Interviewer: The target is EthD, an ethyl tert-butyl ether degradation protein from Alphaproteobacteria: MPMPRFKMLVFSEPFEGREEDFNTWYTGRHLDDICALPGFSGAQRFKLHSVSMGKTLNKYLAIYDLEHDDPDWVVENMFAHRDTAAMPIDPAFNLDATTVMVYEELTPPVTAKS

The starting binder is a nanobody, numbered sequentially along its chain: QVQLVESGGGLVQPGGSLRLSCAASGSVSDASLMGWYRQAPGEQRESVASMNGDGGTLYADSVKGRFTISRDNAKNTVALQMNSLKPEDTAVYYCHALARINRQYQFYWGQGTQVTVSS

Predicted complex (target, then binder):
């Protein structure tokens, strides 16, 4: 049986005036620190480009690939490692403004035909 | 709605012991992770000890073998037994919890309790 796949979406933003420190830390090590933990198989960061409809969202998004029978344990274990030597968190990271969501994959990826 | 209240801090001589306790109010009995952070003046805060929902523990290297975390889910409490205390353990200690509320993960903090290790 194939292991279930999920995406963990992390919407976040820095404290005011701390954007450069936030991006340097996030891109420089944080994705790798999370992906070193069990259950994560990849990650990518995105910056908000535009909002066509709906409410304002956080300026930054990180999407992590999860493969595990217990995604709640994976997320719990990730939070247990925050602010340890294995996963330092930069002071620019505004935890109170952060949202973490986990979605189960319903389909394999679909690619456009040329 | 969710409050974490620390107790047990104080002044102790090097080599002494303290036991910190954290009582949770509200729905933190559903917490998947509970633990302790500390922050000394002029330093970044650090995770000291944590225990996840399945009982697994994680300790900072600087406290391994000296500190022990425990939980009493029936009383909705987490405790930190601190033995062989050193001056470098002087800090404000914060209880924290990760809870799922409306299927959303939220991180909660106590107000902190001072631990001072000095002659």
């Amino acid at each position: 049986m194939p292991m279930p796949r999920f995406k963990m979406l992390v919407f976040s933003e820095p404290f005011e005036g701390r954007e450069e420190d936030f991006n340097t830390w996030y891109t420089g090590r944080h994705l790798d620190d999370i992906c070193a933990l069990p259950g994560f198989s990849g990650a990518q960061r995105f910056k908000l480009h535009s909002v066509s409809m709906g409410k304002t969202l956080n300026k930054y998004l990180a999407i992590y690939d999860l493969e595990h029978d217990d995604p709640d344990w994976v997320v719990e274990n990730m939070f247990a490692h925050r602010d340890t030597a294995a996963m330092p968190i930069d002071p620019a990271f505004n935890l109170d403004a952060t949202t973490v969501m986990v979605y189960e994959e319903l389909t394999p990826p679909v690619t456009a035909k040329s | 709605q969710v409050q974490l209240v620390e107790s047990g801090g104080g002044l102790v001589q090097p080599g002494g012991s303290l036991r910190l306790s954290c009582a949770a109010s509200g729905s933190v009995s559903d917490a998947s992770l509970m633990g302790w952070y500390r922050q000394a003046p002029g330093e970044q805060r650090e995770s000291v000890a944590s225990m996840n929902g399945d009982g697994g523990t994680l300790y900072a290297d600087s406290v391994k073998g000296r500190f022990t975390i425990s939980r009493d889910n029936a009383k909705n409490t987490v405790a930190l037994q601190m033995n062989s205390l050193k001056p470098e353990d002087t800090a404000v200690y914060y209880c924290h919890a990760l809870a799922r509320i409306n299927r959303q993960y939220q991180f909660y903090w106590g107000q902190g309790t001072q631990v001072t290790v000095s002659s």

Where do they meet?

Designer: Along the target's helical stretch from D72 to H81 and the loop after it, where acidic residues flank the greasy V75, F79 and A80. The binder's three CDR loops cover the helix, while its framework residues Y37 and S47 hydrogen-bond to target D83. Every structure and outcome here is a computer prediction, not a laboratory measurement.

Interviewer: Mutations are always in the binder, each step building on the best design so far. What does N52D+L58Y+R100K+Y105W do?

Designer: It ranks far worse, with no reliable pose. Binder N52 lies against target E76, so aspartate there may be repelled. Changing R100 and Y105 also puts both their bonds to target D72 at risk.

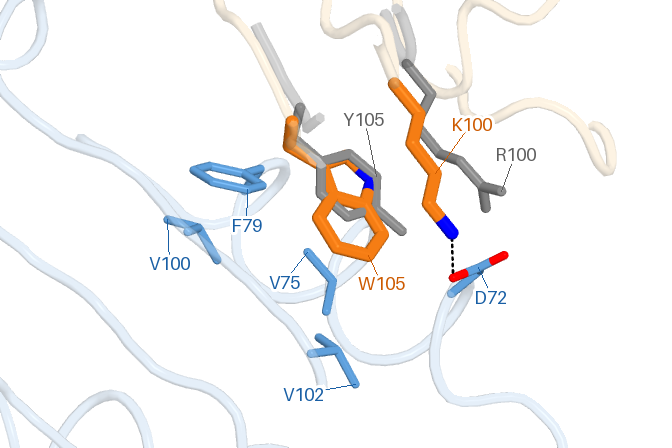
Y105W and R100K near target D72, V75 and F79, with old side chains gray, new ones orange and target residues blue. In every panel, a dashed line is a polar contact in that particular model; the text follows the consensus of the predictions, so the two can differ.

Interviewer: And S32R+N52L+R100L?

Designer: That is predicted to strengthen binding, and all three mutations carry forward. In CDR1, R32 forms a salt bridge with target E76, which serine only touched. In CDR2, L52 spreads across target W73, E76 and N77, and binder D54 gains a hydrogen bond to W73. These gains apparently outweigh losing the CDR3 salt bridge from R100 to target D72.

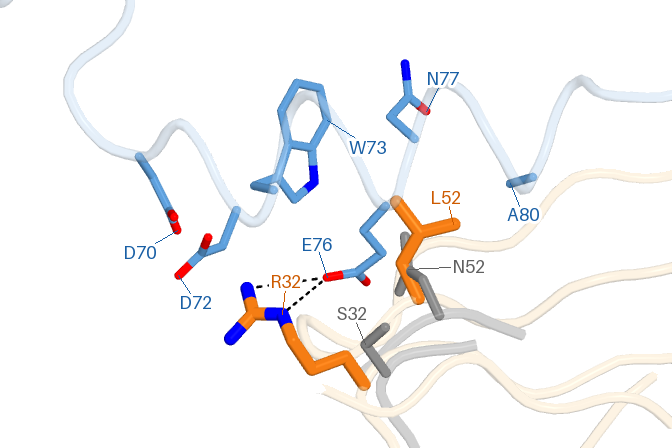
N52L and S32R beside target D72, W73, E76 and N77.

Interviewer: What about R32M+Y105K?

Designer: Computed binding drops sharply, and the pose becomes uncertain. Methionine cannot form a salt bridge with target E76, and lysine lacks the ring that rested on target V75. Either could matter.

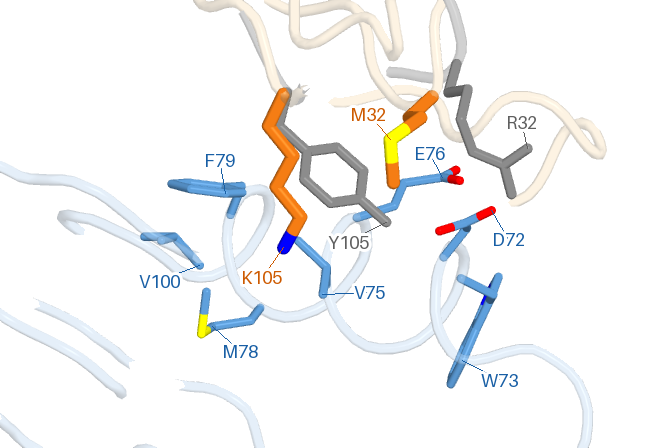
Y105K and R32M laid onto the earlier pose, near target D72, V75 and E76.

Interviewer: How does L52F+D54L+L98I fare?

Designer: About the same, so it isn't kept. F52 trades target E76 for A80, L54 loses the hydrogen bond to target W73, and I98 holds only target F79. New contacts from binder H96 and F107 to target R82 may compensate.

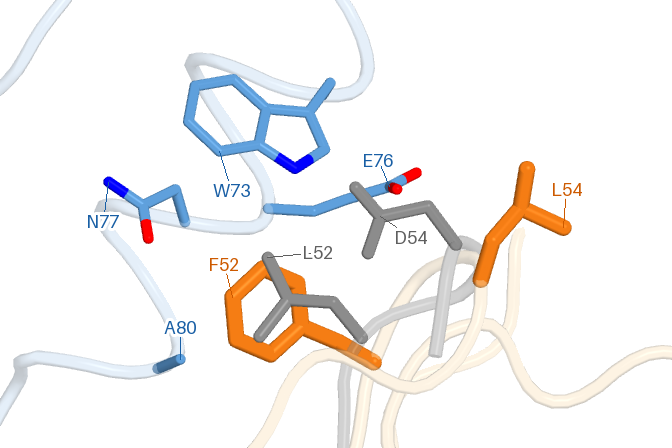
L52F and D54L by target W73, E76, N77 and A80.

Interviewer: Next is L52D+G53R+L58G+L98R.

Designer: It ranks much worse, without a dependable pose. Three leucines that covered the helix become charged or lose their side chain. Arginine at 98 would put a charge against target F79, probably a poor match.

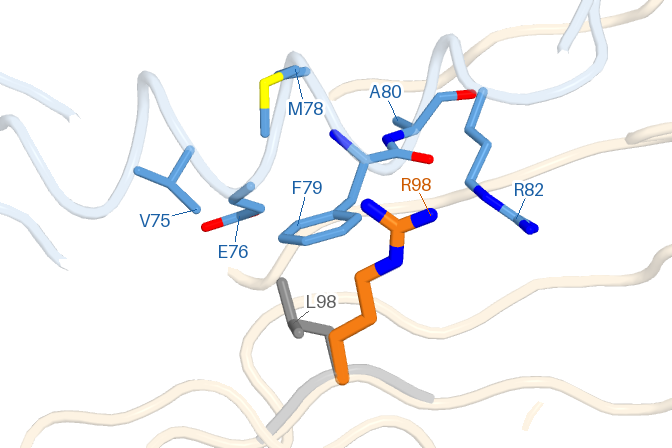
L98R laid onto the earlier pose, near target E76, F79 and R82.

Interviewer: And L52F+L98D+Y105L?

Designer: Predicted binding falls steeply. The nanobody shifts to a different pose, with L105 against target W25, G28 and R29, and D98 near the like charge of target D90. Since F52 was tolerated earlier, the other two mutations are likelier causes.

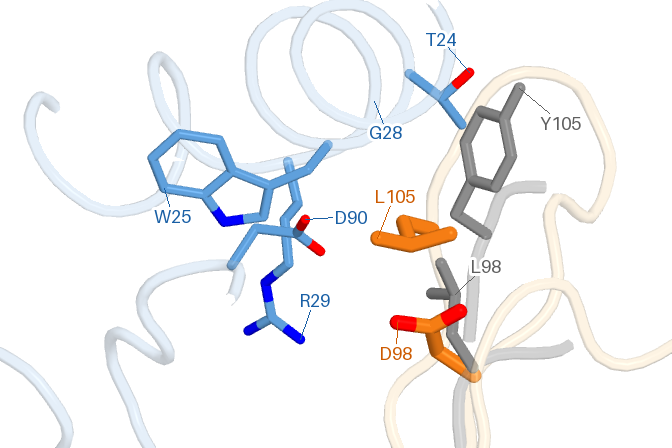
Y105L and L98D near target W25, G28, R29 and D90, with the old binder laid onto the new pose.

Interviewer: What happens with R32A+G53K?

Designer: The ranking holds level, and neither is adopted. A32 still touches target E76, but the salt bridge goes, as does the backbone hydrogen bond from position 53. Binder F107 gains target F79 and R82, perhaps offsetting that. So the bridge looks dispensable here.

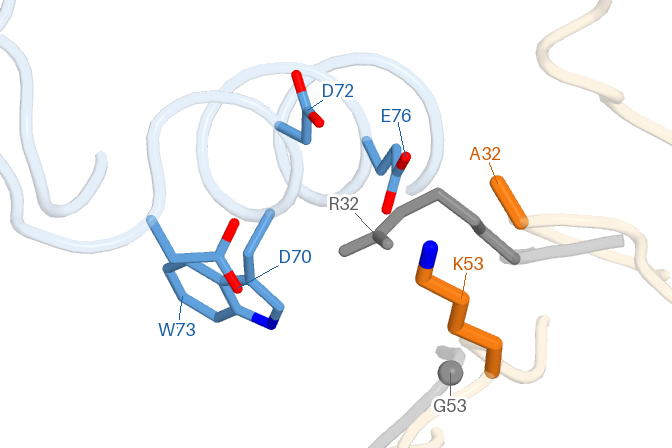
R32A and G53K near target D72, W73 and E76.

Interviewer: Then L52Y+D54V+L58T+Y105N?

Designer: Far worse, and no pose can be trusted. Threonine and asparagine offer less greasy surface than the residues that lay on target A80 and V75, though four simultaneous mutations obscure the cause.

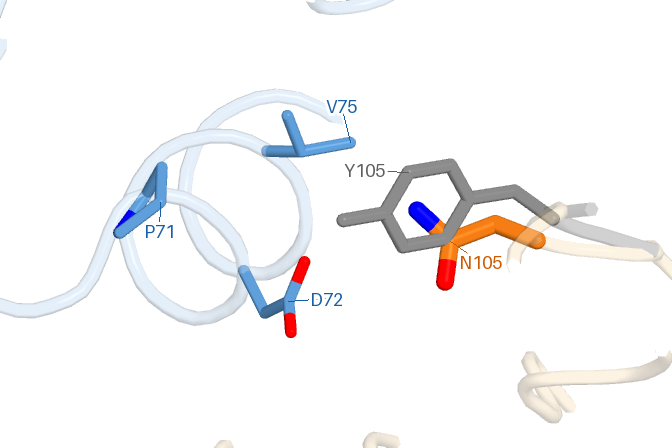
Y105N laid onto the earlier pose, by target P71, D72 and V75.

Interviewer: What of L33V+S50I+Y105G?

Designer: It is predicted to weaken binding greatly. The shorter V33 touches target E76 instead of F79 and A80, while I50 only grazes A80, as serine did. Glycine gives up tyrosine's hold on target D72 and V75, and binder Y37 loses its hydrogen bond to target D83.

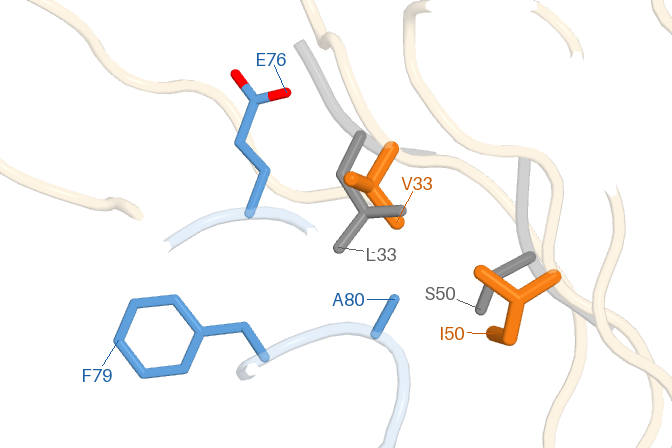
L33V and S50I near target E76, F79 and A80.

Interviewer: And R32E+L33F+L52S+L100I?

Designer: Computed binding goes far down, leaving no convincing pose. E32 would face target E76, acid against acid, and serine would surrender much of leucine's cover over target W73.

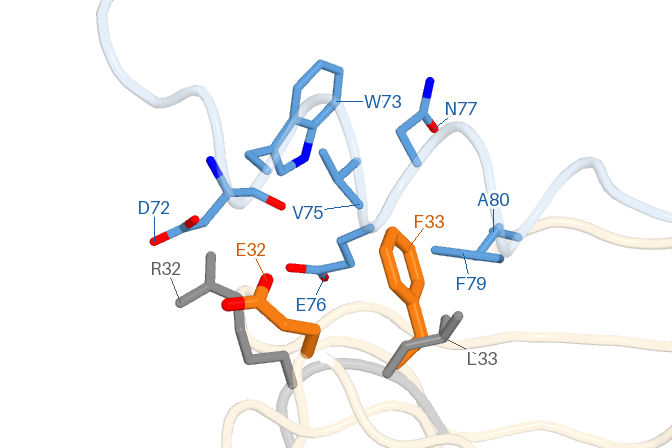
L33F and R32E laid onto the earlier pose, near target E76, F79 and A80.

Interviewer: How about L33F+L58D?

Designer: This pair ranks far lower, with the pose unresolved. Phenylalanine may be too bulky where leucine fits against target F79 and A80, and aspartate puts charge where another leucine covered target A80 and H81.

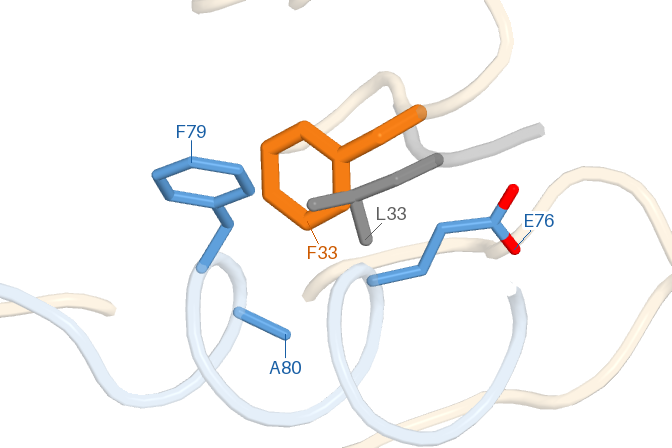
L33F beside target E76, F79 and A80.

Interviewer: And G53K+L58I?

Designer: Computed binding goes up, making this the best design so far. I58 stays on target A80 and H81, K53 has no lasting contact, and binder F107 gains target F79. Isoleucine's branched shape may fit better, but the contacts don't clearly explain the gain.

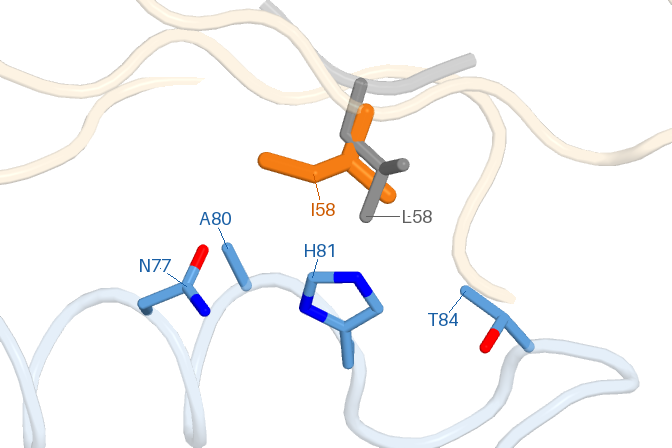
L58I near target N77, A80, H81 and T84.

Interviewer: What does L33F+I58Y+Y105V+F107L give?

Designer: A much worse rank and no credible pose. Valine cannot replace Y105's hydrogen bonds, now to target E76 and the D72 backbone, and leucine removes a ring from target F79 and R82. F33 again accompanies a large drop, though never alone.

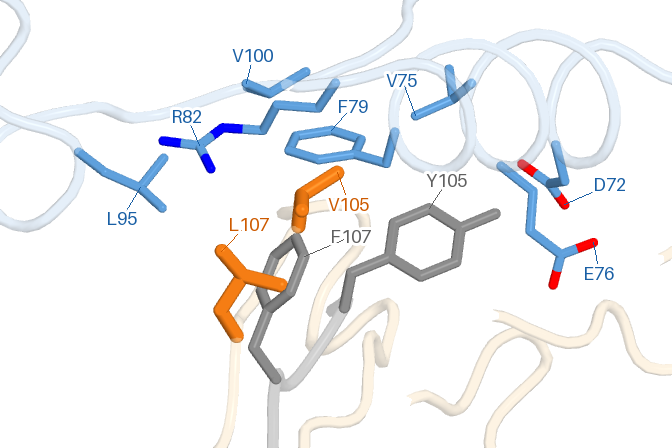
Y105V and F107L near target D72, E76, F79 and R82.

Interviewer: Next, L52P+I58E+Y105H.

Designer: Predicted binding weakens substantially. E58 hydrogen-bonds to target H81 and H105 to target E76, but they let go of A80 and F79, and P52 only skims the helix. The framework loses hydrogen bonds to target D83 too. Polar contacts seem a poor trade for that broader fit.

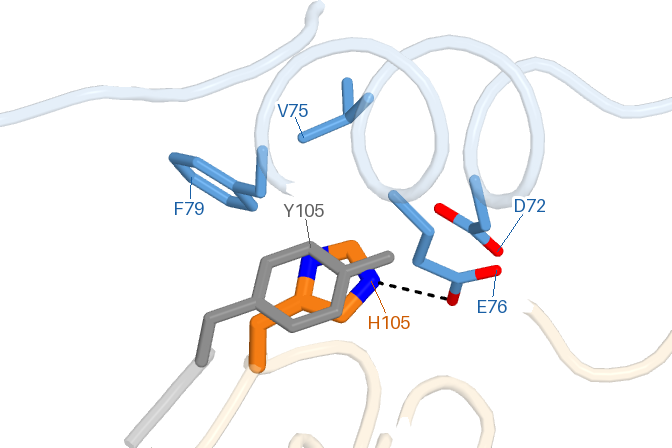
Y105H by target D72, V75, E76 and F79.

Interviewer: And R32Q+I58F+Y105F?

Designer: It ranks far below the best design so far. Without tyrosine's hydroxyl, F105 still lies on the helix but hydrogen-bonds to neither target D72 nor E76. Q32 loses the salt bridge, and F58 slips off target H81, suggesting a ring fits poorly there.

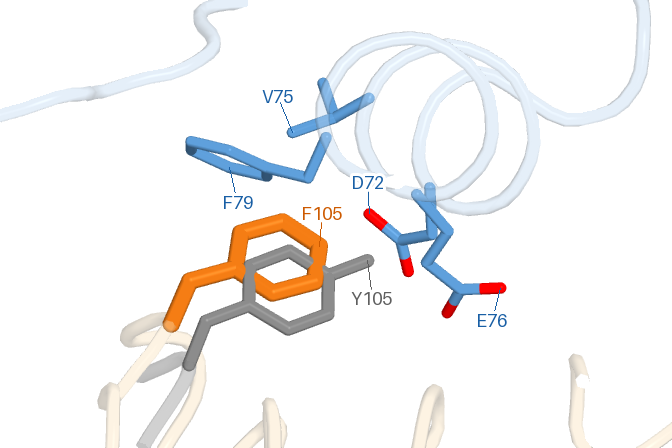
Y105F by target D72, V75, E76 and F79.

Interviewer: What about D30E+A31L+Y105R?

Designer: The rank is essentially unchanged, so it is set aside. Binder positions 30 and 31 make no steady contact either way. R105 keeps the hydrogen bond to target D72's backbone, lies along V75 and F79, and forms salt bridges with D72 and E76. Its long chain and charged tip appear to cover both of tyrosine's roles.

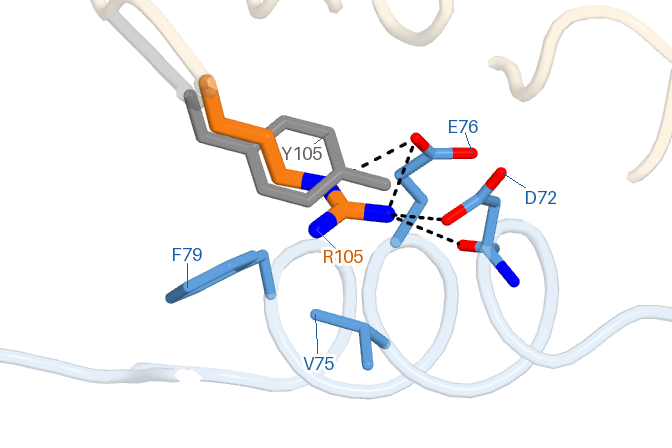
Y105R by target D72, V75, E76 and F79.

Interviewer: Then R32A+L52T+L100K?

Designer: Computed binding is much lower. K100 forms a salt bridge with target D72, but A32 loses the one with E76, and T52 leaves target W73, E76 and N77 altogether. With A32 tolerated before, the lost leucine at 52 is a plausible cause.

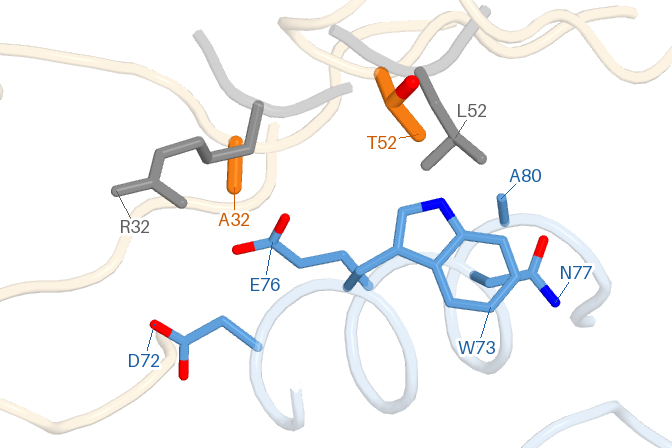
L52T and R32A near target W73, E76 and N77.

Interviewer: And G56T+Q104R+Y105R+Q106Y?

Designer: It ranks better, and all four are kept. R105 again pairs with target D72 and E76, T56 brushes target W73 and N77, and binder L100 settles on D72. R104 and Y106 make no steady contact. Because R105 previously came in a tie, it can't take sole credit; extra positive charge near this acidic site may help.

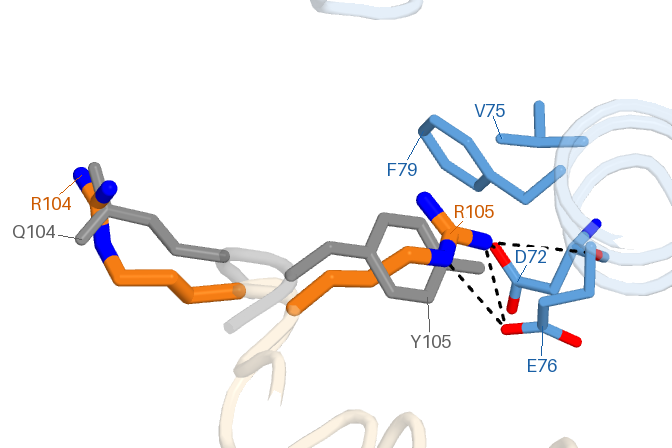
Y105R and Q104R near target D72, V75, E76 and F79.

Interviewer: What does D30E+N102R do?

Designer: Predicted binding stays about the same, and the pair isn't kept. Neither position holds the target before or after, which fits that result.

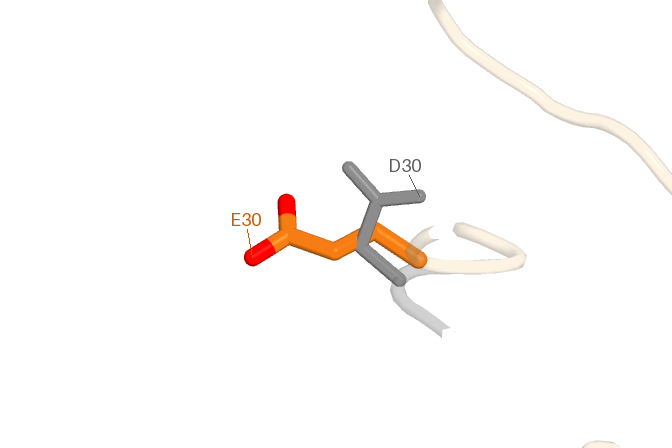
D30E, with no target residue close enough to be drawn.

Interviewer: Which design is best overall?

Designer: The one carrying S32R+N52L+G53K+G56T+L58I+R100L+Q104R+Y105R+Q106Y, which ranks far above the start and has a confidently predicted interface: QVQLVESGGGLVQPGGSLRLSCAASGSVSDARLMGWYRQAPGEQRESVASMLKDGTTIYADSVKGRFTISRDNAKNTVALQMNSLKPEDTAVYYCHALALINRRRYFYWGQGTQVTVSS

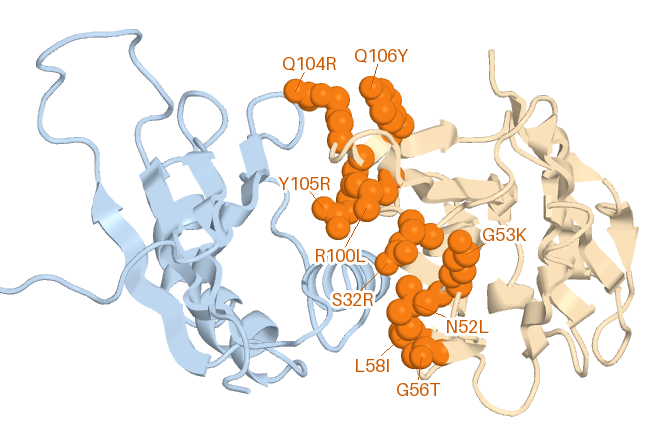
The final complex, target pale blue and binder pale orange, with side chains that differ from the start as orange spheres.

Interviewer: So what does this target want from a binder?

Designer: The predictions favor greasy cover along the helix: leucine at binder positions 33 and 98 against target F79, leucine or phenylalanine at 52 against W73, isoleucine or leucine at 58 against A80 and H81, and phenylalanine at 107 against F79. At 105 they favor arginine or tyrosine, which both lie on target V75 and bond to D72. Arginine at 32 suits target E76, though alanine can be tolerated. The best design also keeps framework Y37 and S47 bonded to target D83.

The predictions disfavor acids at binder 32, 52, 58 and 98, small polar residues at 52, rings at 33 and 58, and the other replacements tried at 105, including lysine. Those mutations all came in combinations, so each warning is an inference.